# Nanobody design against a Litoribacter AAA family ATPase

Target, an AAA family ATPase from Litoribacter: MLIMVSGLPGTGKSYFASRLSQRLGAVYINSDAVRRELGAMGKYTDEVKYTVYEEMFHRCKIALKAGKCVVADATFHKKKNREAFILWTRNNNIPIIILEVFASEEIIRKRLSKPRTYSEADWDVYLKLKDEREPFEVKHQKLESSSNNINFMLEKAHHIIEASHEYKAN

Starting nanobody (numbered sequentially, not by an antibody scheme): QVQLVESGGGLVQAGGSLRLSCAASGIIDSRMPWAWYRQDPGKQRALVARIFGNGIALYDDSVKGRFTISRDNAKNTVHLQMNSLKPEDTAVYYCNAADFRGLLEYWGQGTQVTVSS

Backbone model:
Amino acid sequence: MLIMVSGLPGTGKSYFASRLSQRLGAVYINSDAVRRELGAMGKYTDEVKYTVYEEMFHRCKIALKAGKCVVADATFHKKKNREAFILWTRNNNIPIIILEVFASEEIIRKRLSKPRTYSEADWDVYLKLKDEREPFEVKHQKLESSSNNINFMLEKAHHIIEASHEYKAN
Amino acid sequence: QVQLVESGGGLVQAGGSLRLSCAASGIIDSRMPWAWYRQDPGKQRALVARIFGNGIALYDDSVKGRFTISRDNAKNTVHLQMNSLKPEDTAVYYCNAADFRGLLEYWGQGTQVTVSS
Repeated sequence: MLIMVSGLPGTGKSYFASRLSQRLGAVYINSDAVRRELGAMGKYTDEVKYTVYEEMFHRCKIALKAGKCVVADATFHKKKNREAFILWTRNNNIPIIILEVFASEEIIRKRLSKPRTYSEADWDVYLKLKDEREPFEVKHQKLESSSNNINFMLEKAHHIIEASHEYKAN
Repeated sequence: QVQLVESGGGLVQAGGSLRLSCAASGIIDSRMPWAWYRQDPGKQRALVARIFGNGIALYDDSVKGRFTISRDNAKNTVHLQMNSLKPEDTAVYYCNAADFRGLLEYWGQGTQVTVSS
């Protein structure tokens, strides 16, 4: 199963995604970590962004073919950067769940005003990515991040995952 | 259709060097990444190195500073220069080329690398 965790900077996406992967015993693939491994920190041209997603995709394929659960954590705000994951899983009969993490702009602005360990993004980057965002054209679920609701988000994600298995079983 | 053929494997003493080569039987798009994977018995294939169309290279931590991946788009080849070889580097090495859309993916049949102590 592939779990795609999408969200703009400051939504708490990576905190949620890392905790979800630990709970599931899943392979965790994070775009900021991949960017660091590529030696591309501070480089956010479209070409470099595409290369980060390209590497994430190859890692997802290997882990999924090995029968592992994968949590892929990135903004996924543009179709060209996410469509290969959706199409490939469909063509290989691998379940995909798309979780879009969002938060109020008040919360996002406060979070992005502080030093961060997961991301180099600031408020201006958030606004740019929000403007560039392309809606998902496939079924997906939204999860709201707010102050101290991580356990609620994890329980809701667990329910979504369980519901997908029960539906297919019937 | 396109076939990948590895060469340059074999037996080498620890501390030695090998140069793996992989050639495609047809044209590989210059934007498509090439990779070397290895497989230990009973394990899944693991990435050793990847080189992207833009020239960015990625290495597994265990081979950084010892291995160098390079590509020659005009010859449709990829190479892996393997220096300071260790017994732990013993594995079957596979050449790979795959696009981001998952529509095209090519694998070689593998070449054995054996590093004796």

The structures and binding outcomes below all came from computation, and none was measured.

## 1. R101V and E105R

Both changes fell in the binder's CDR3, where R101 grazed target E83 and A84, and E105 formed a salt bridge with target K61. The variant ranked far worse than the starting design, which served as the reference. No reliable binding pose emerged. The charge reversal at 105 probably turned attraction to the target lysine into repulsion, although R101V may have contributed.

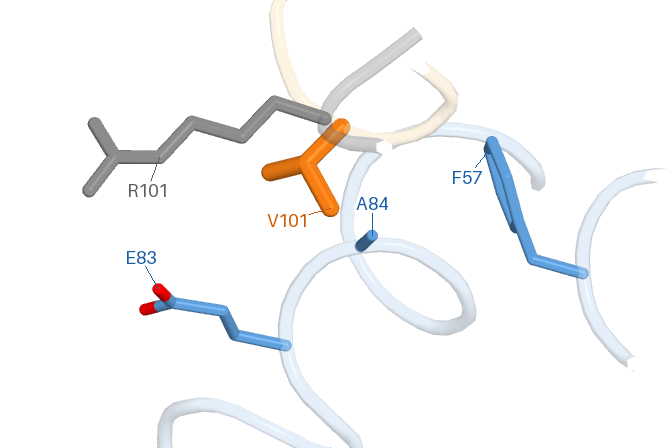
R101V overlaid on the reference pose near target F57, E83 and A84, with the old side chain gray, the new one orange and target residues blue. Dashes in these pictures mark polar contacts in a single prediction; a bond that most other predictions lack is treated as absent in the text.

## 2. L58E and G102Y

Binder L58, in CDR2, lay against target E37, L38 and E55, while G102, in CDR3, brushed target F57 and W88. This pair underperformed badly in silico and could not be placed with confidence. A glutamate between two target acids would probably be repelled, and tyrosine may have been too bulky for the glycine's site.

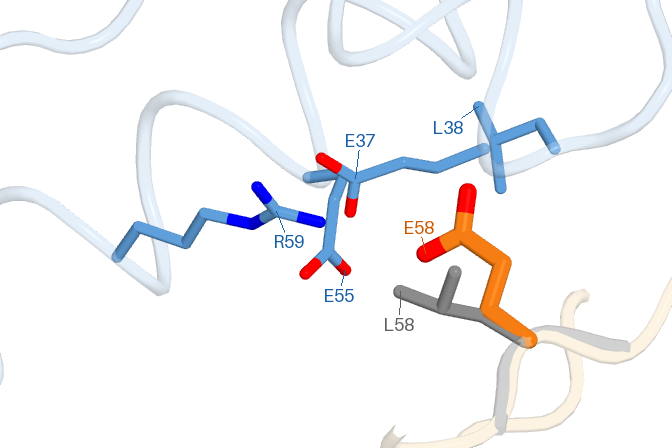
L58E overlaid on the reference pose, with target E37, L38, E55 and R59.

## 3. F52Y and E105N

F52, in the binder's CDR2, rested on target L38, T51, E54 and E55, and binder E105 paired with target K61. The variant was inferior by the score.

The tyrosine left target L38 but hydrogen-bonded to the side chain and backbone of E55. The asparagine hardly reached target K61, and binder P33 lost its packing on target E54. Losing the salt bridge plausibly outweighed the new hydrogen bonds.

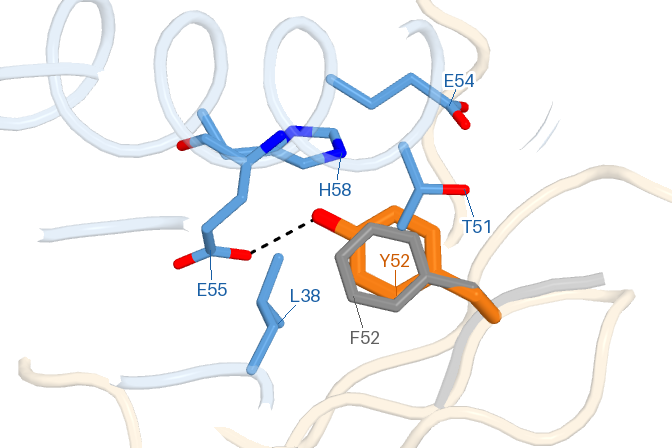
F52Y among target L38, T51, E54, E55 and H58.

## 4. R50Q and F100V

Binder R50, in CDR2, made a salt bridge with target E55 and leaned on H58. In CDR3, F100 nestled among target Y50, Y53, E54, F57, A84 and F85. Replacing both ranked far worse, leaving no dependable pose. Valine was probably too small for that largely aromatic patch, and glutamine removed a charge suited to the acidic surface nearby.

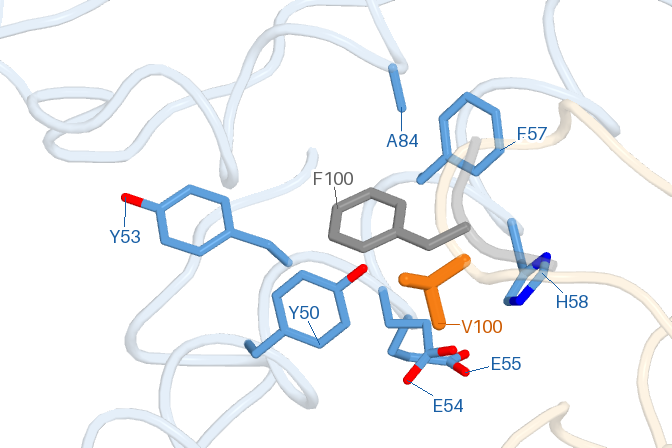
F100V overlaid on the reference pose, with target Y50, Y53, F57 and A84.

## 5. L58N and D99I

Binder L58 contacted target E37, L38 and E55, whereas D99 in CDR3 only skimmed target F57 and H58. By the score the variant was greatly inferior, and its placement was uncertain. Asparagine may have given up the leucine's packing without a compensating interaction. The aspartate's faint contacts revealed little about its role.

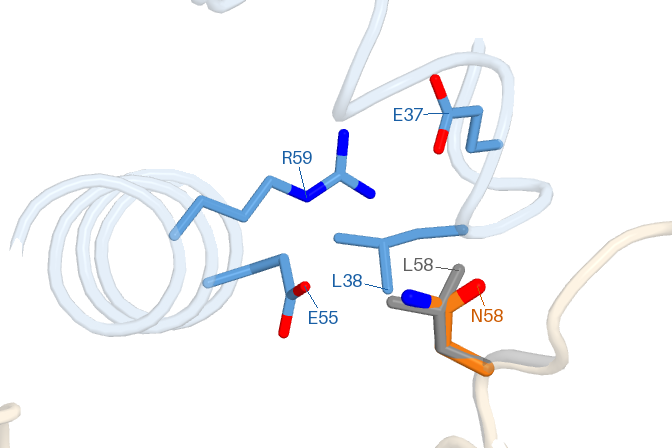
L58N overlaid on the reference pose beside target E37, L38, E55 and R59.

## 6. F52M and R101F

The ring of binder F52 covered target L38, T51, E54 and E55, while binder R101 just reached target E83 and A84. The changes underperformed by a wide margin in silico. No convincing complex was predicted, perhaps because flexible methionine could not stand in for a flat ring against the helix. The effect of R101F could not be separated.

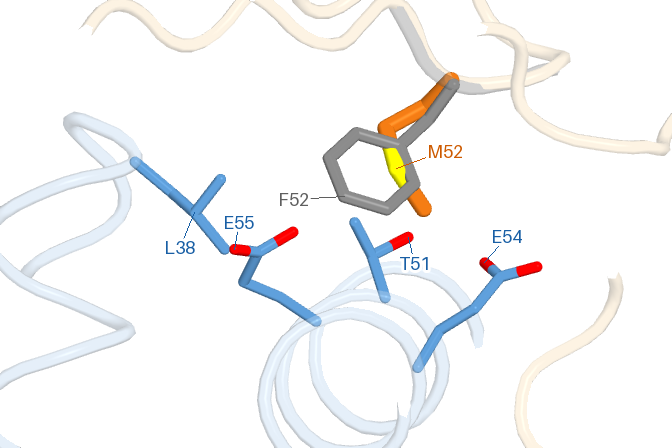
F52M overlaid on the reference pose, with target L38, T51, E54 and E55.

## 7. A98N and G102V

These binder CDR3 residues made only glancing contacts, A98 with target H58 and K61, and G102 with target F57 and W88. The variant ranked about level with the reference and was not kept.

The asparagine packed against target H58 and hydrogen-bonded to K61, while the valine found no lasting partner. Binder L103 gained contact with target L87, and binder P33 lost target E54. Gains and losses may have cancelled.

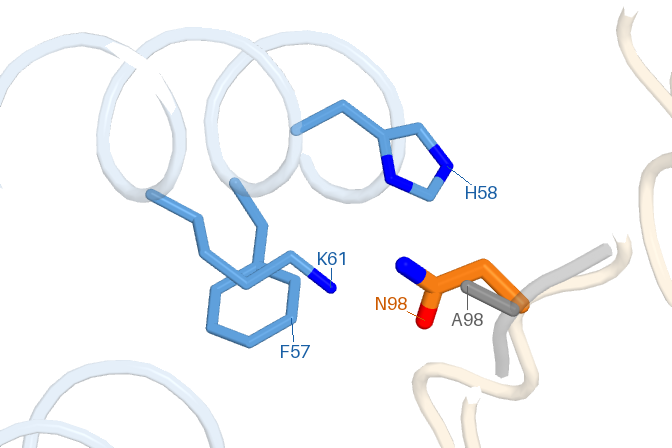
A98N beside target F57, H58 and K61.

## 8. P33S and F52Y

P33, in the binder's CDR1, sat against target E54, and binder F52 against target L38, T51, E54 and E55. This variant outperformed the reference in silico and replaced it.

The serine only grazed target H58. The tyrosine again left target L38 and hydrogen-bonded to the side chain and backbone of E55, while binder L103 picked up target L87. Unlike variant 3, this one kept binder E105, which may have let the tyrosine's bonds pay off. Removing the proline could also have relaxed CDR1.

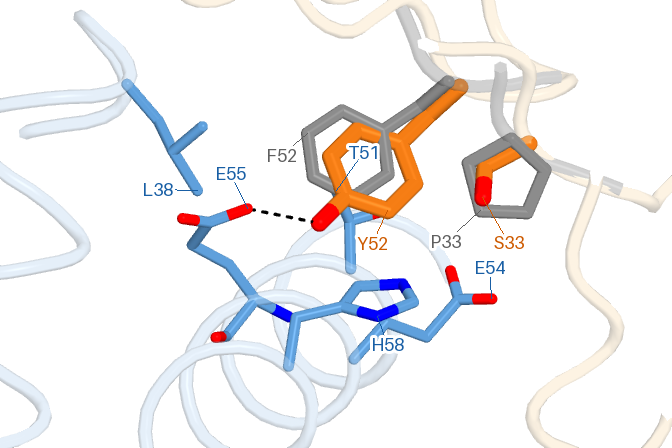
F52Y and P33S with target L38, T51, E54, E55 and H58.

## 9. R101A and G102K

In the new reference, binder R101 lay on target Y50, and binder G102 had no consistent contact. The variant ranked better, so both changes were carried forward.

The alanine merely brushed target Y50, and the lysine had no stable partner, but binder S33 gained a hydrogen bond to target E54. Contacts at the changed sites did not explain the improvement, which may have come from a shift in how the loops sat.

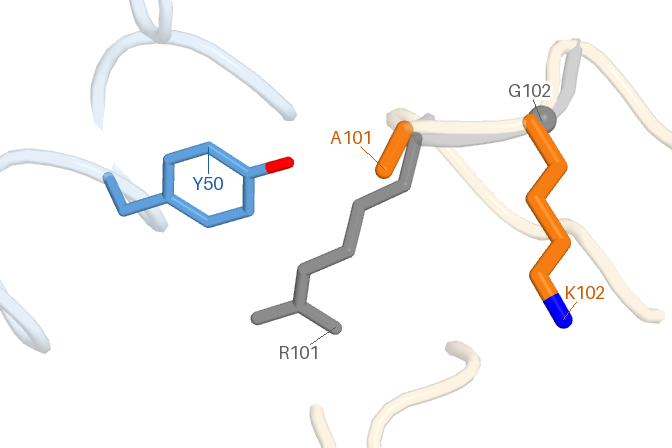
R101A and G102K with target Y50.

## 10. L58K and L103A

Binder L58 touched target L38 and E55, and L103 in CDR3 rested on target F57, A84, L87 and W88. Superior by the score, the variant became the reference.

The lysine packed against target E55 and formed a salt bridge with it, despite the like charge of target R59 nearby. That glutamate lost its bridge to binder R50 and its backbone hydrogen bond to binder Y52. The alanine kept all the leucine's partners, and the backbone of binder A101 gained a hydrogen bond to target Y50. The new charge pair, a closer fit of CDR3, or both could account for the gain.

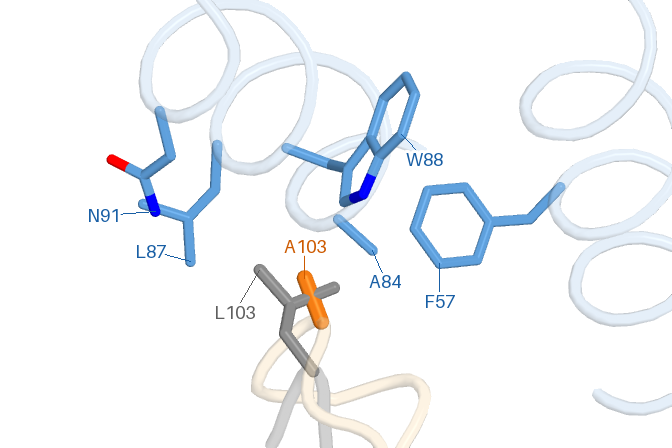
L103A among target F57, A84, L87, W88 and N91.

## 11. Y52L and A101N

Binder Y52 lay across target T51, E54 and E55, hydrogen-bonding to E55, and the backbone of binder A101 bonded to target Y50. The pair ranked worse than the reference.

The leucine retained only target T51, and the asparagine scarcely met target Y50. Binder N54 lost its hydrogen bond to target T51, and binder K58 its packing on target E55. New contacts from binder R31, S33 and R50 apparently could not offset these losses.

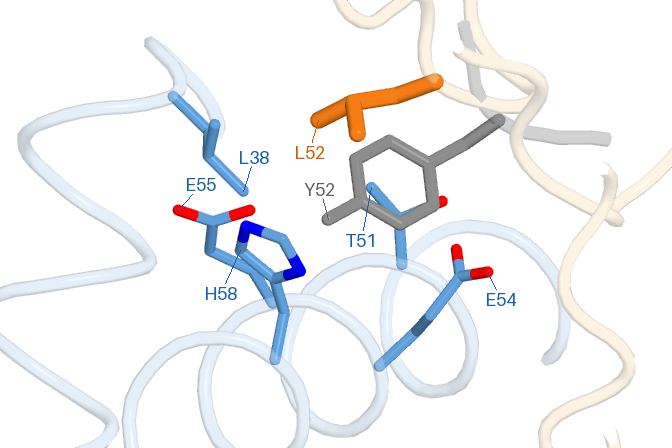
Y52L with target L38, T51, E54, E55 and H58.

## 12. Y52D and F100V

Two binder rings were replaced: Y52, which contacted target T51, E54 and E55, and F100, which occupied the patch around target Y50, Y53, F57 and F85. The result was far inferior by the score, with no trustworthy pose. Aspartate would face two target glutamates, and valine would leave much of the patch uncovered, so both probably hurt.

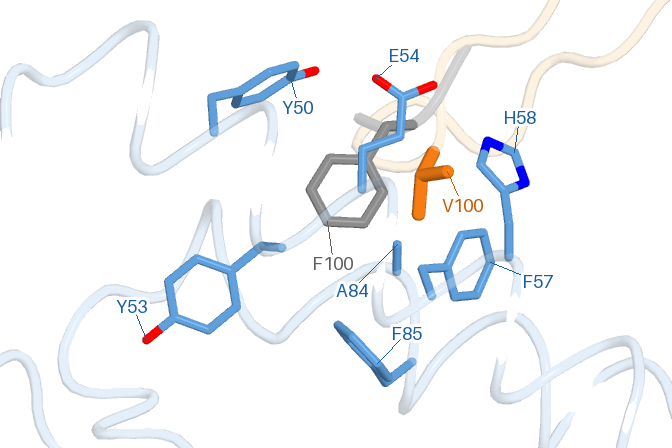
F100V overlaid on the reference pose among target Y50, Y53, F57 and F85.

## 13. Y52N and F100R

Binder Y52 supplied packing and a hydrogen bond at target E55, while binder F100 sat among the target's aromatic residues. In silico, the variant underperformed severely and settled into no clear binding mode. Asparagine likely lacked the tyrosine's reach, and arginine would bring a charge into mostly nonpolar surroundings.

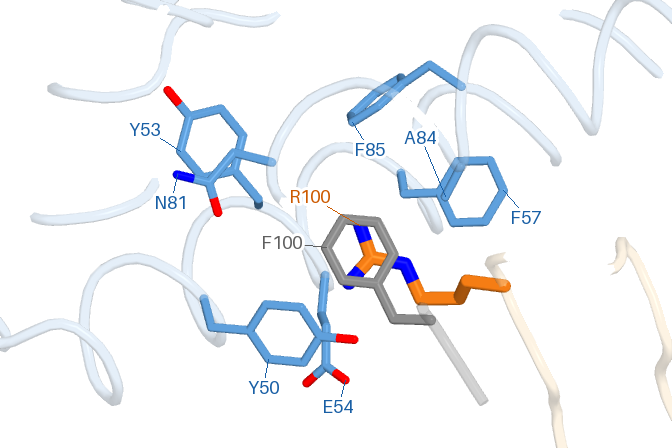
F100R with target Y50, Y53, E54, F57 and F85.

## 14. N54K and A103F

N54, in the binder's CDR2, touched target E47 and hydrogen-bonded to T51. Binder A103 fitted against target F57, A84, L87 and W88. This combination ranked far worse.

The lysine still touched target E47 but formed no salt bridge and lost the bond to T51. The phenylalanine reached only target A84 and L87. Having fewer partners despite its size suggested that the ring did not fit the alanine's site.

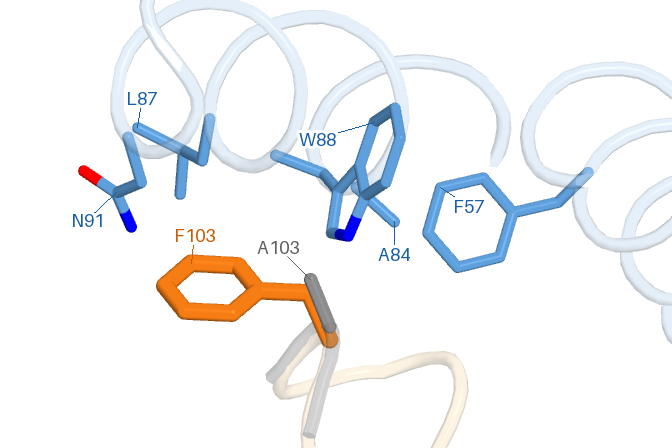
A103F among target F57, A84, L87, W88 and N91.

## 15. K58Y and A101F

Binder K58 formed a salt bridge with target E55, and binder A101 a backbone hydrogen bond with target Y50. The variant proved inferior by the score.

Both interactions gave way to packing, the tyrosine on target L38 and the phenylalanine on target Y50 and K80. Binder R50 and Y52 recovered their earlier bonds to target E55, but binder F100 lost target Y50. The new ring at 101 may have competed with its neighbour for that residue.

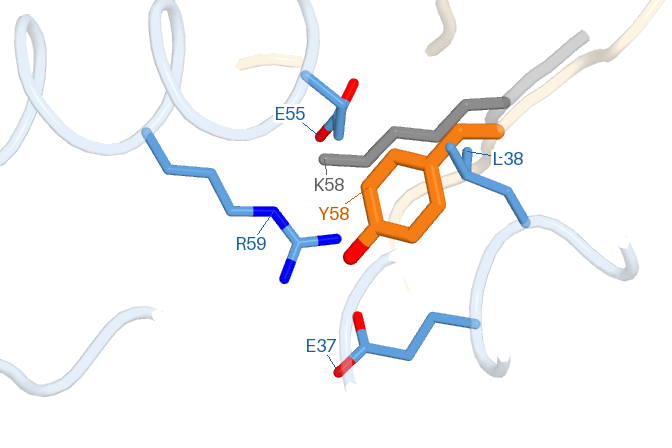
K58Y beside target E37, L38, E55 and R59.

## 16. N54F and F100L

Binder N54 met target E47 and hydrogen-bonded to T51, while binder F100 contacted target Y50, Y53, E54, F57, A84 and F85. Together the changes greatly underperformed the reference in silico.

The new phenylalanine kept target E47 but could not bond to T51. The leucine held most of the patch but missed target F85, and binder A103 lost target F57. The missing hydrogen bond and a less complete fit in the patch were both plausible causes.

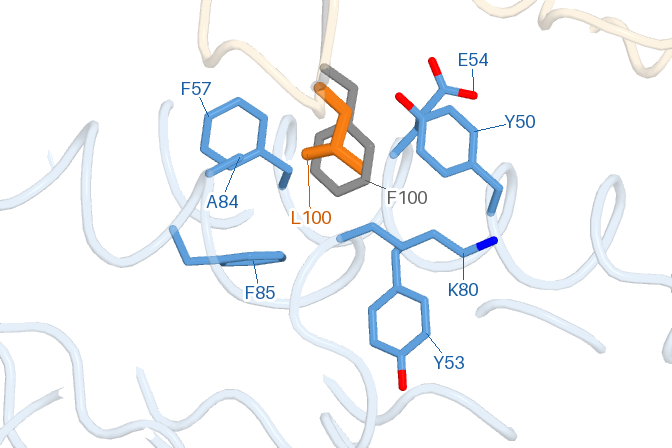
F100L among target Y50, Y53, F57, A84 and F85.

## 17. Y52L and F100Q

In the reference, binder Y52 covered target T51, E54 and E55, and binder F100 filled the aromatic patch. The variant ranked far worse, and no pose could be assigned reliably. Y52L had accompanied a smaller drop in variant 11, which pointed toward the polar glutamine as an added burden, though neither change was tested alone.

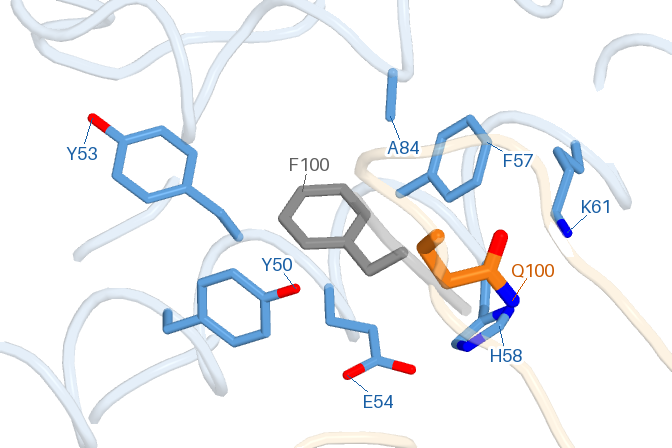
F100Q overlaid on the reference pose, with target Y50, Y53, F57 and A84.

## 18. R50T and A98I

Binder R50 lay against target H58 and hydrogen-bonded to it, while binder A98 lightly touched target E54 and H58. By the score, this variant was far inferior.

The threonine hardly reached target H58, whereas the isoleucine pressed on target F57, H58 and K61. Binder L47, N54 and E105 gained packing, but binder S33 lost its bond to target E54, and binder A103 lost target F57. The added packing apparently could not replace the hydrogen bonds, and isoleucine may have displaced CDR3.

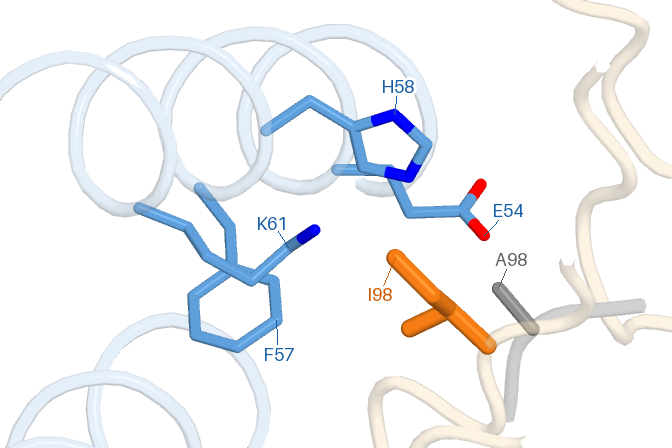
A98I with target E54, F57, H58 and K61.

## Final design and what the target wants

The best design overall was variant 10: QVQLVESGGGLVQAGGSLRLSCAASGIIDSRMSWAWYRQDPGKQRALVARIYGNGIAKYDDSVKGRFTISRDNAKNTVHLQMNSLKPEDTAVYYCNAADFAKALEYWGQGTQVTVSS

It carried P33S, F52Y, L58K, R101A, G102K and L103A, ranked far better than the start, and had a confidently predicted interface.

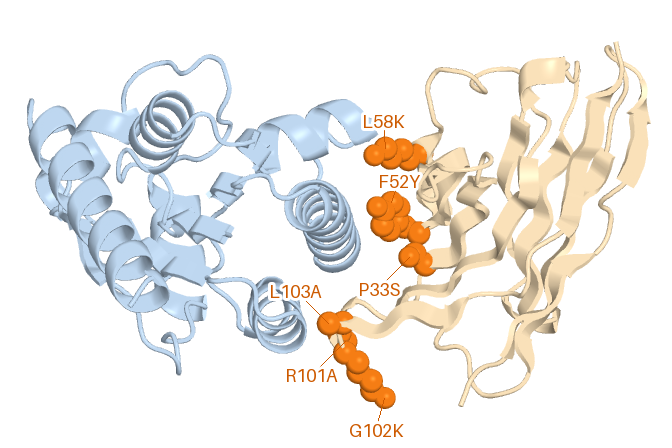
The whole final complex, with the target pale blue, the binder pale orange and side chains that differ from the start as orange spheres.

Because changes always came in pairs, preferences at single positions remained inferences. On the target's nonpolar surface, the predictions favored phenylalanine at binder position 100, among target Y50, Y53, F57 and F85. Every variant that replaced it ranked far worse. They also favored small residues nearby: alanine at binder 101, with its backbone bonded to target Y50, and alanine at binder 103, against target F57, A84, L87 and W88.

Along the target's polar helix face, the predictions favored matched hydrogen bonds and charges. Binder Y52 and K58 engaged target E55, binder S33 bonded to target E54, and binder N54 to target T51. Binder R50 held target H58, and binder E105 paired with target K61.

The predictions argued against losing the ring at binder position 52 or 100, placing an acid near target E55, and removing the acid opposite target K61. They also disfavored large rings at binder positions 101 to 103, and giving up the hydrogen bonds at binder positions 50 and 54, even where new packing was gained.